Interviewer: The target is a DUF1643 domain-containing protein from Microbacteriaceae.

Target sequence: MTEFITATADIRGDYRYSLTRVWDETLPKLTYILLNPSTADATKLDNTLKQCVKISKFNGFGGLLILNLYAYRATEPKVMKAAADPIGPENDQFLAAATGTIVGGWGNNADFARANFVRSMHPNMKALKINGTGHPKHPLYVSETTRLIDWLPRP

Starting minibinder: QTLEERVMYNLAAELQAHRDKAVAKGVDPNKITYSLEDIAEIKKQTRKRLEKEGPYDEKKADEILQRWADIRLKLQQ

Predicted starting complex, target first:
Amino acid sequence: MTEFITATADIRGDYRYSLTRVWDETLPKLTYILLNPSTADATKLDNTLKQCVKISKFNGFGGLLILNLYAYRATEPKVMKAAADPIGPENDQFLAAATGTIVGGWGNNADFARANFVRSMHPNMKALKINGTGHPKHPLYVSETTRLIDWLPRP
Amino acid sequence: QTLEERVMYNLAAELQAHRDKAVAKGVDPNKITYSLEDIAEIKKQTRKRLEKEGPYDEKKADEILQRWADIRLKLQQ
């Protein structure tokens, strides 16, 4: 089991804007941009977070930051999309604040307009795999030994 | 186009300019950081872009930029 030096989340009402885990301060963090948050928080791990930790370690990172296209917390995409404001009033500022290595993994349920806007913020964003739809595959659906790839063509 | 969209598109452009300058000086793109001076300059240049596009709510734009700056500083600890 991974021991974390840092385990934080920025949750404000129905929104989780960020989630951070650090296990090795000598190595950089890997930023994931996923679809929307589910149940993980400062203390609780969900299956997505567990998989992201494994993928991050395999790719040589010492921590992770999870951001999302939509900050609204829901276990099902349809519930998130039914919210009055699925994105959240502060989410774009969190997305714009990301630096370093960034990997998209929001799956097939994203609107392309939203996904393309976020890709334009981070034109060098990587992926784990690219689905036939053109969206990046979610971390749960790849092997924990998947290498990051360049996402081409760039936006 | 909402003010929030205008601010965020222009901020993204200035962030790319900052990254390009760092890469041109040989900085590893995965190790780029932002000093307080960098953040102030990025905010300043973003406001200049907004001014060139036309009138805007300056106080609201400054609040959006300051929230980005606060978040950026928190994340790079």
């Amino acid at each position: 089991m991974t021991e974390f030096i840092t385990a934080t989340a920025d949750i404000r009402g129905d929104y989780r804007y960020s989630l951070t885990r650090v296990w090795d301060e000598t190595l950089p963090k890997l930023t994931y941009i996923l679809l929307n948050p589910s149940t993980a928080d400062a203390t609780k791990l969900d299956n997505t977070l567990k998989q992201c930790v494994k993928i991050s370690k395999f790719n040589g990172f010492g921590g992770l930051l999870i951001l999302n296209l939509y900050a609204y917390r829901a276990t099902e995409p349809k519930v998130m999309k039914a919210a009055a404001d699925p994105i959240g009033p502060e989410n774009d500022q969190f997305l714009a604040a990301a630096t370093g290595t960034i990997v998209g993994g929001w799956g097939n349920n994203a609107d392309f307009a939203r996904a393309n806007f976020v890709r334009s913020m981070h034109p060098n964003m990587k992926a784990l795999k690219i689905n036939g739809t053109g969206h990046p595959k979610h971390p749960l659906y790849v092997s924990e030994t998947t290498r990051l790839i360049d996402w081409l063509p760039r936006p | 186009q909402t003010l929030e969209e205008r601010v965020m598109y222009n901020l993204a452009a200035e962030l790319q300019a900052h990254r390009d300058k760092a890469v041109a000086k040989g900085v590893d793109p995965n190790k780029i950081t932002y000093s307080l001076e960098d953040i102030a300059e990025i905010k300043k240049q973003t406001r200049k872009r907004l001014e060139k596009e036309g009138p805007y709510d300056e106080k609201k734009a400054d609040e959006i930029l300051q929230r980005w700056a606060d978040i950026r500083l928190k994340l790079q600890q």

Designer: All structures and effects on binding here are computed, and none is measured.

Interviewer: What happens with A12->V in the binder's first helix, where alanine just grazes target M121?

Designer: It is predicted to weaken binding sharply, and the binder has no reliable placement. Valine's extra bulk may not fit these particular surroundings. The edit is dropped.

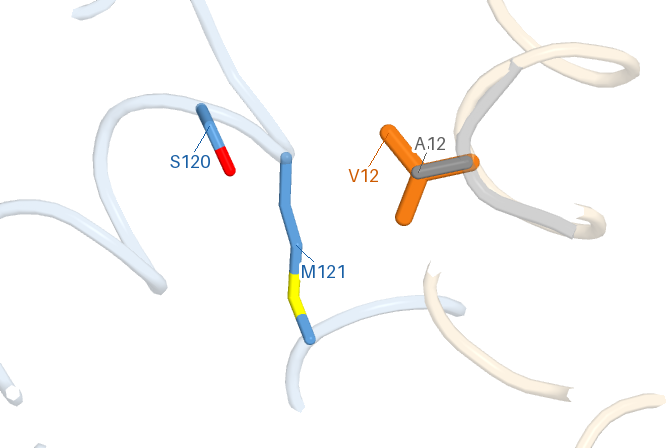
A12->V overlaid on the earlier pose near target S120 and M121, with the old side chain gray, the new one orange and target residues blue. Here and below, any dashes link polar atoms that lie close in one sampled model; the description keeps to bonds found in a majority of the models.

Interviewer: And P29->A with R67->Y? Binder P29, in a loop, has no lasting target contact, while R67, in the third helix, rests against target E90.

Designer: That design scores far below the start, with its position uncertain. Losing a positive charge beside E90 could hurt, as could loosening the loop, but the effects can't be separated.

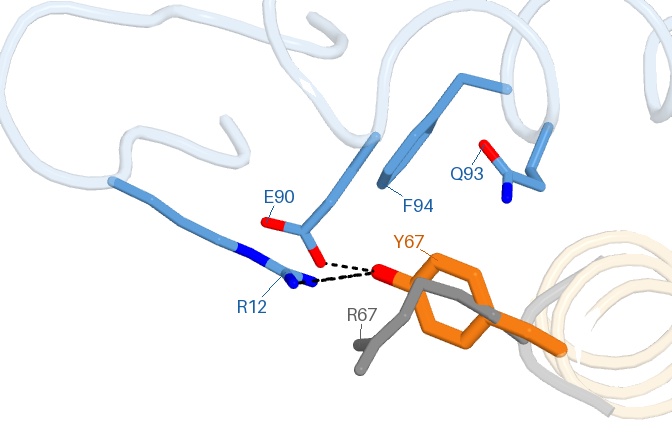
R67->Y near target R12, E90, Q93 and F94.

Interviewer: Binder I71, also in the third helix, nestles against target Q93, F94 and A97. What does I71->H do?

Designer: It is expected to reduce affinity greatly, and no dependable complex emerges. A flat, polar ring probably substitutes poorly for branched hydrocarbon on this largely nonpolar patch.

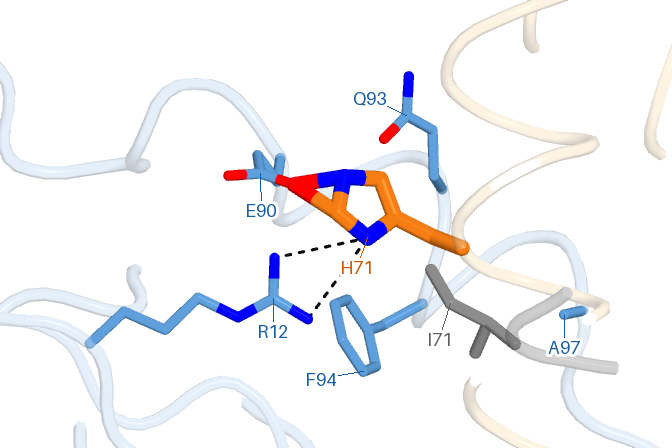
I71->H among target R12, E90, Q93, F94 and A97.

Interviewer: What about I71->L at the same patch, plus I64->L, where the binder brushes target Q93?

Designer: The pair is predicted to bind much more weakly, without a settled pose. Leucine is as hydrophobic as isoleucine but branches farther from the backbone, so shape seems to matter at one or both sites.

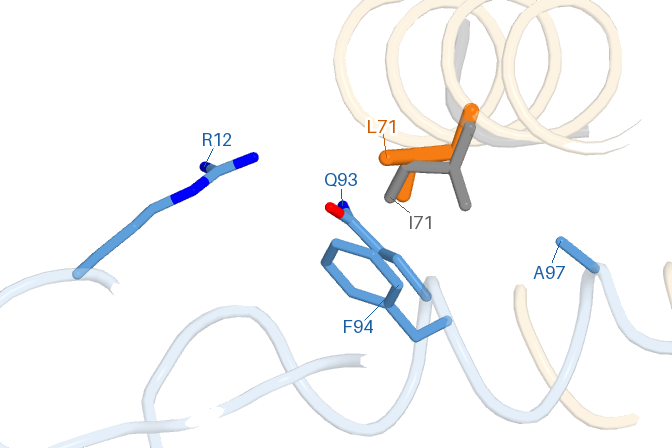
I71->L beside target R12, Q93, F94 and A97.

Interviewer: Next come R72->L and K74->R. Binder R72 lies against target A97 and T99, hydrogen bonding to T99 and the A97 backbone. K74 forms a salt bridge with target D10.

Designer: This scores far below the start, which remains the best design so far. The pose is unresolved. Leucine can't make those hydrogen bonds, and arginine keeps lysine's charge with different geometry, but either edit could be responsible.

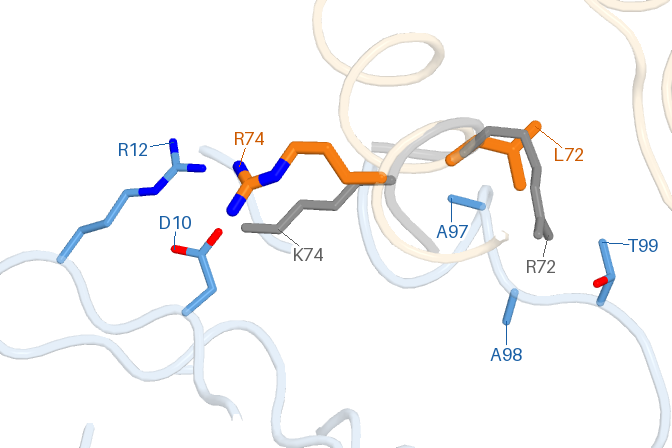
R72->L and K74->R overlaid on the earlier pose near target D10, R12, A97, A98 and T99.

Interviewer: How about E4->R, early in the binder's first helix, where glutamate makes no consistent target contact?

Designer: It is predicted to strengthen binding greatly, and is carried forward. R4 hydrogen bonds to the backbone of target G88, though binder R72 loses its packing against A97. With target E90 and D92 in this region, swapping negative charge for positive plausibly helps too.

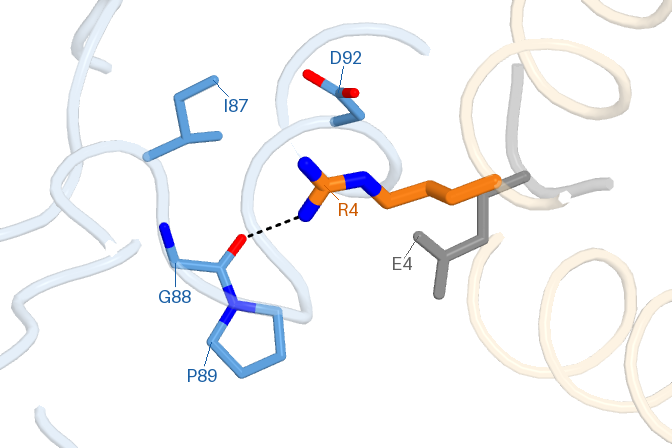
E4->R near target I87, G88, P89 and D92.

Interviewer: Now Y9->F with I71->Q. In the binder, first-helix Y9 leans on target F117, and I71 covers target Q93, F94 and A97.

Designer: Together they are expected to reduce affinity steeply relative to the best design so far. F9 only skims F117, Q71 keeps F94 and A97 but loses Q93, and binder R67 loses a salt bridge to E90. A polar amide may suit that patch badly, though F9 could contribute.

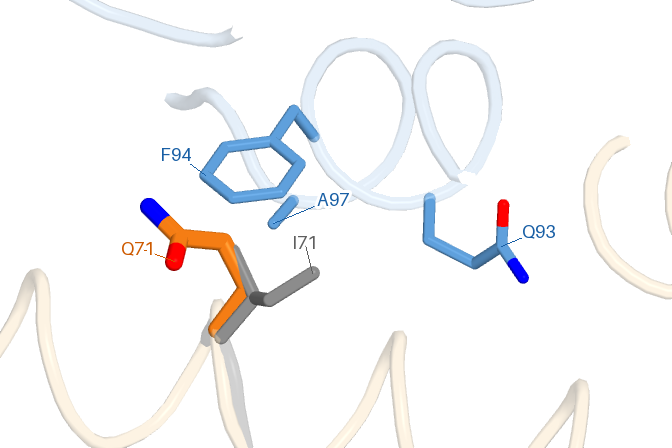
I71->Q facing target Q93, F94 and A97.

Interviewer: And L15->M with N30->S? Binder L15, in the first helix, sits on target A96, and loop residue N30 lightly touches target G100 and T101.

Designer: The design is predicted to bind more weakly. M15 still meets A96, and S30 stays in light contact, now with target P28 too. Binder L75 gains a backbone hydrogen bond to target K29, while R4 loses its bond to G88. These shifts don't clearly explain the result.

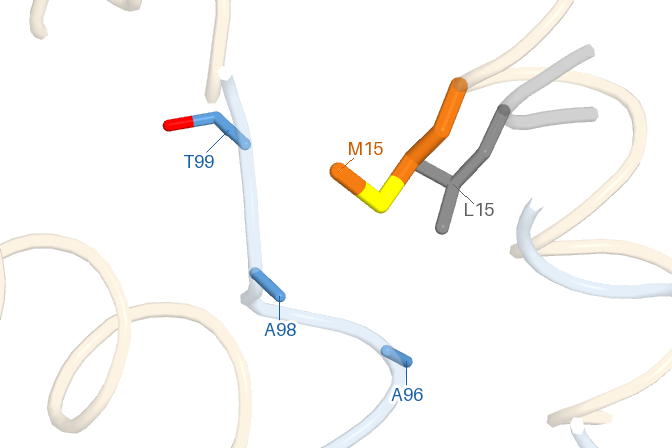
L15->M near target A96, A98 and T99.

Interviewer: What about Y9->T together with A12->V? Binder Y9 contacts target F117, and A12 now rests on target M121.

Designer: This pair is expected to enhance affinity, and both edits stay. T9 only grazes F117, but V12 fits against both F117 and M121. Binder R19, P29 and R72 also gain packing against target P123, N124 and A97, respectively. Since valine alone scored far below the start, shrinking position 9 may make room for it, although R4 is now present as well.

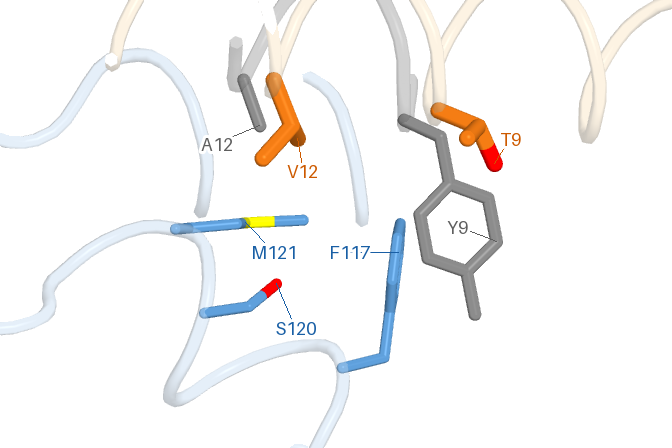
A12->V and Y9->T beside target F117, S120 and M121.

Interviewer: The binder's C-terminal Q77 brushes target K29. What comes of Q77->P?

Designer: Predicted binding is essentially unchanged. Proline makes the same faint contact, suggesting that this end contributes little. Glutamine stays.

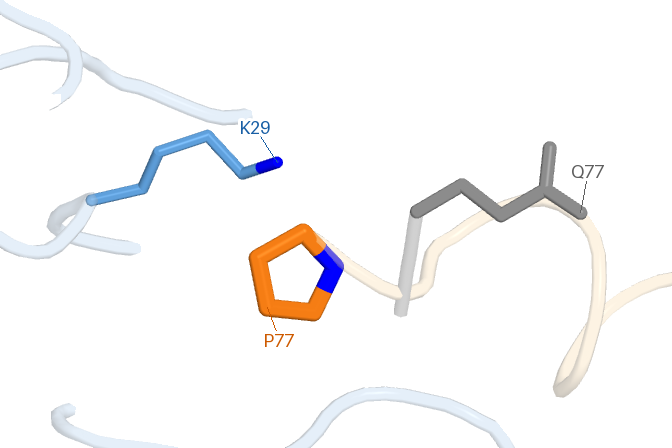
Q77->P next to target K29.

Interviewer: And Y34->D, in the binder's loop, where tyrosine lies against target T99?

Designer: It is predicted to weaken binding drastically, leaving the complex ill defined. A short, charged aspartate probably can't replace the ring's broad contact, and the ring may also support the loop.

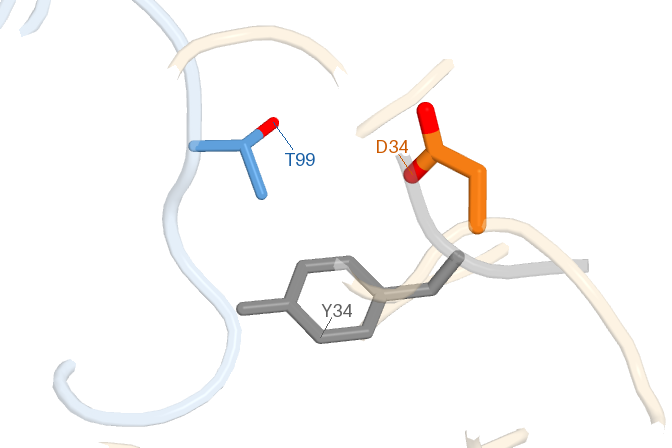
Y34->D near target T99.

Interviewer: Next are R19->H and N30->R. Binder R19, in the first helix, hydrogen bonds to the target's M121 backbone and lies along P123. N30 skims target G100, T101, N124 and K126.

Designer: They score below the best design so far. H19 merely brushes N124, R30 only grazes G100, and binder L15 loses its packing with A96. Histidine likely lacks the reach for that backbone bond, and arginine at 30 may be unwelcome near positive K126.

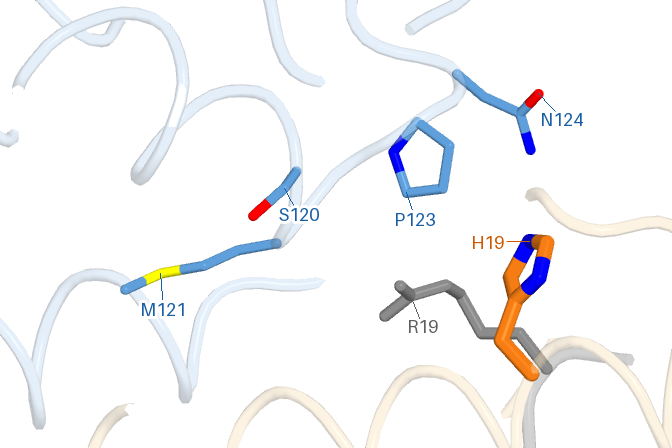
R19->H near target S120, M121, P123 and N124.

Interviewer: What about V12->A with R72->M? Binder V12 meets target F117 and M121, and R72 both packs and hydrogen bonds at target A97 and T99.

Designer: The design scores about level, so neither edit is kept. A12 retains only M121, and the binder's packing against P123 and N124 goes. M72 covers A97 and T99 without hydrogen bonds. Those bonds look dispensable, though the edits might be offsetting each other.

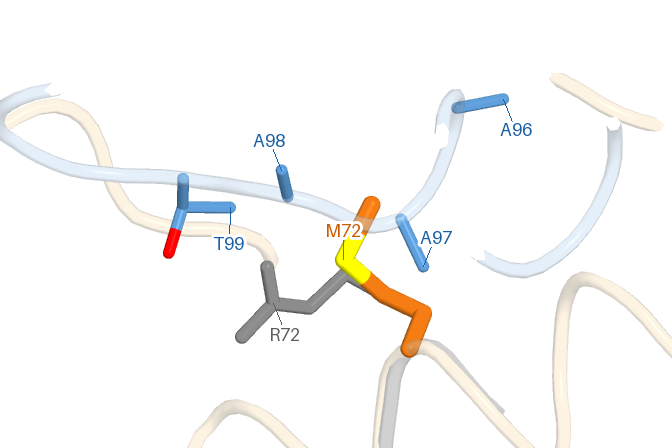
R72->M beside target A96, A97, A98 and T99.

Interviewer: And R19->M with R72->E? These binder arginines hydrogen bond to the target backbone at M121 and A97, respectively.

Designer: That is predicted to bind far more weakly, with no trustworthy pose. Methionine can't donate R19's hydrogen bond, and glutamate puts a negative charge near a backbone carbonyl. Either could be costly.

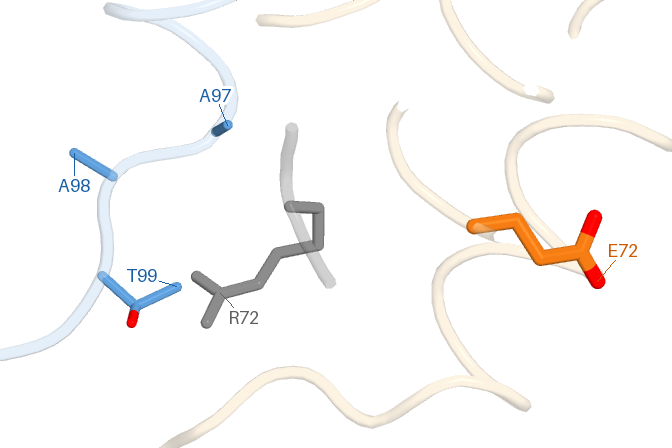
R72->E overlaid on the earlier pose near target A97, A98 and T99.

Interviewer: Suppose R19->L comes with Q77->F. Binder R19 holds target M121 and P123, while Q77 hardly meets target K29.

Designer: The combination is expected to reduce affinity severely. F77 gains a backbone hydrogen bond to K29, but L19 has no lasting target contact, and binder P29 slips off N124. Losing arginine's long, polar reach is the likelier cause, though it isn't isolated.

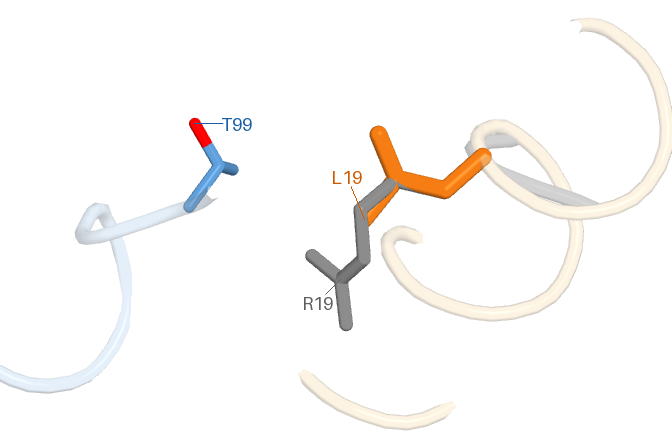
R19->L near target T99, with the old binder overlaid on the new pose.

Interviewer: How do R4->Q and I71->N fare? Binder R4 by now only grazes target P89, and I71 still spans target Q93, F94 and A97.

Designer: They score far below the best design so far. Q4 hydrogen bonds to Q93 and the P89 backbone, and binder R67 and W68 gain contacts, but N71 keeps only F94. New polar contacts apparently don't make up for reduced hydrophobic coverage, the lost positive charge, or both.

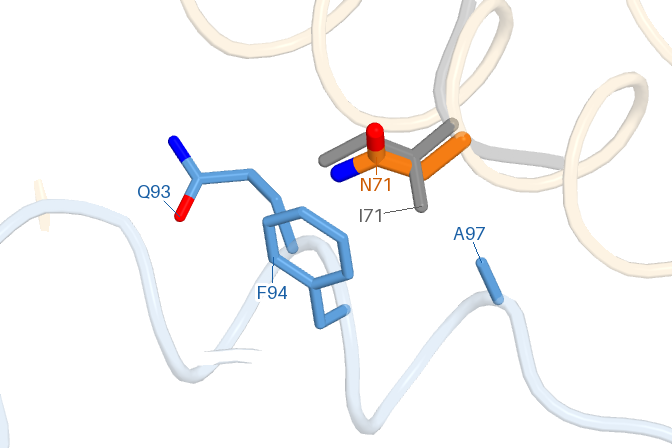
I71->N facing target Q93, F94 and A97.

Interviewer: Now N30->E with R72->V. Binder N30 has faint contacts with target G100, T101, N124 and K126, and R72 engages target A97 and T99.

Designer: This is predicted to bind more tightly, and both edits are carried forward. E30 settles against G100 and T101, hydrogen bonds to T101 and forms a salt bridge with K126. V72 keeps only the packing against A97. The new charge pair is a plausible source of the gain, but valine may share the credit.

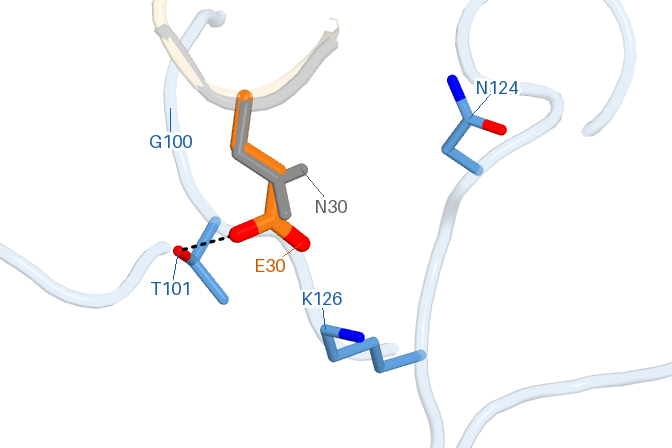
N30->E among target G100, T101, N124 and K126.

Interviewer: And V12->L with L75->T? Binder V12 sits against target F117 and M121, and L75, late in the third helix, against target L65 and A97.

Designer: They are predicted to weaken binding greatly, and the binder's placement becomes uncertain. Leucine may overfill position 12, while the smaller, polar threonine may leave L65 poorly covered. Neither is kept.

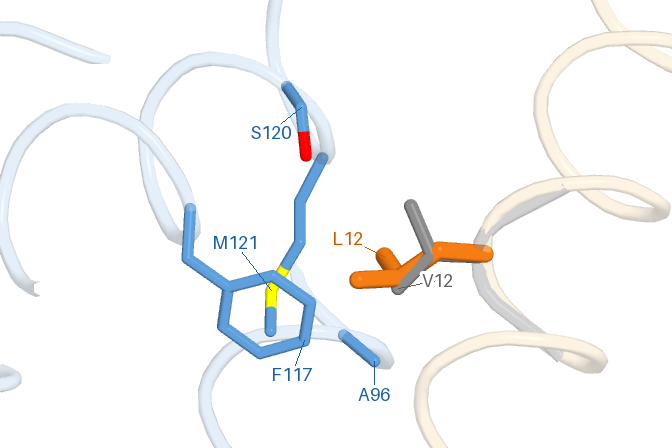
V12->L overlaid on the earlier pose near target A96, F117, S120 and M121.

Interviewer: Which design comes out best overall?

Designer: The one carrying E4->R, Y9->T, A12->V, N30->E and R72->V. It is predicted to bind far more tightly than the start, with a confidently modelled interface.

Final sequence: QTLRERVMTNLVAELQAHRDKAVAKGVDPEKITYSLEDIAEIKKQTRKRLEKEGPYDEKKADEILQRWADIVLKLQQ

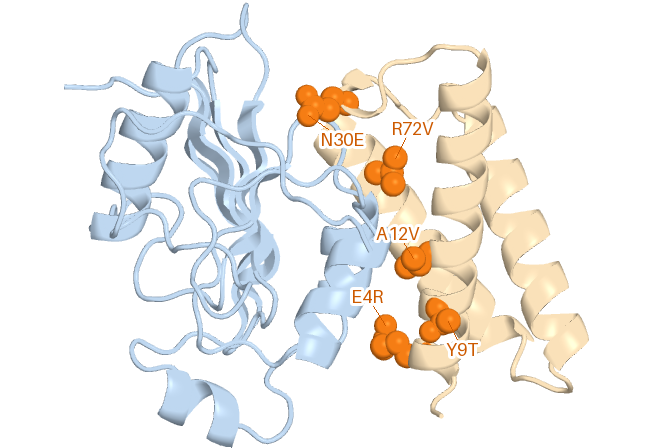
The final complex, with the target pale blue, the binder pale orange and side chains that differ from the start as orange spheres.

Interviewer: What does this target want from a binder?

Designer: The predictions favor largely hydrophobic coverage of the target helix around Q93, F94, A96 and A97, supplied by binder M8, L15, I64, W68, I71, V72 and L75. They also favor tyrosine at binder 34 against target T99, and valine at 12, paired with the smaller T9, against target F117 and M121.

Around that core, they favor arginines at binder 4 and 19 to reach the target backbone near P89 and at M121. They also favor complementary charges: binder E30 with target K126, R67 with E90, and K74 with D10.

They argue against polar residues at binder 71, where even leucine appears only in a design scoring far lower. They also discourage aspartate at 34, shortening R19, and enlarging position 12 without regard to its neighbors. Many of these preferences rest on paired edits, so the clearest single-edit lessons are to use R4 and keep I71 and Y34.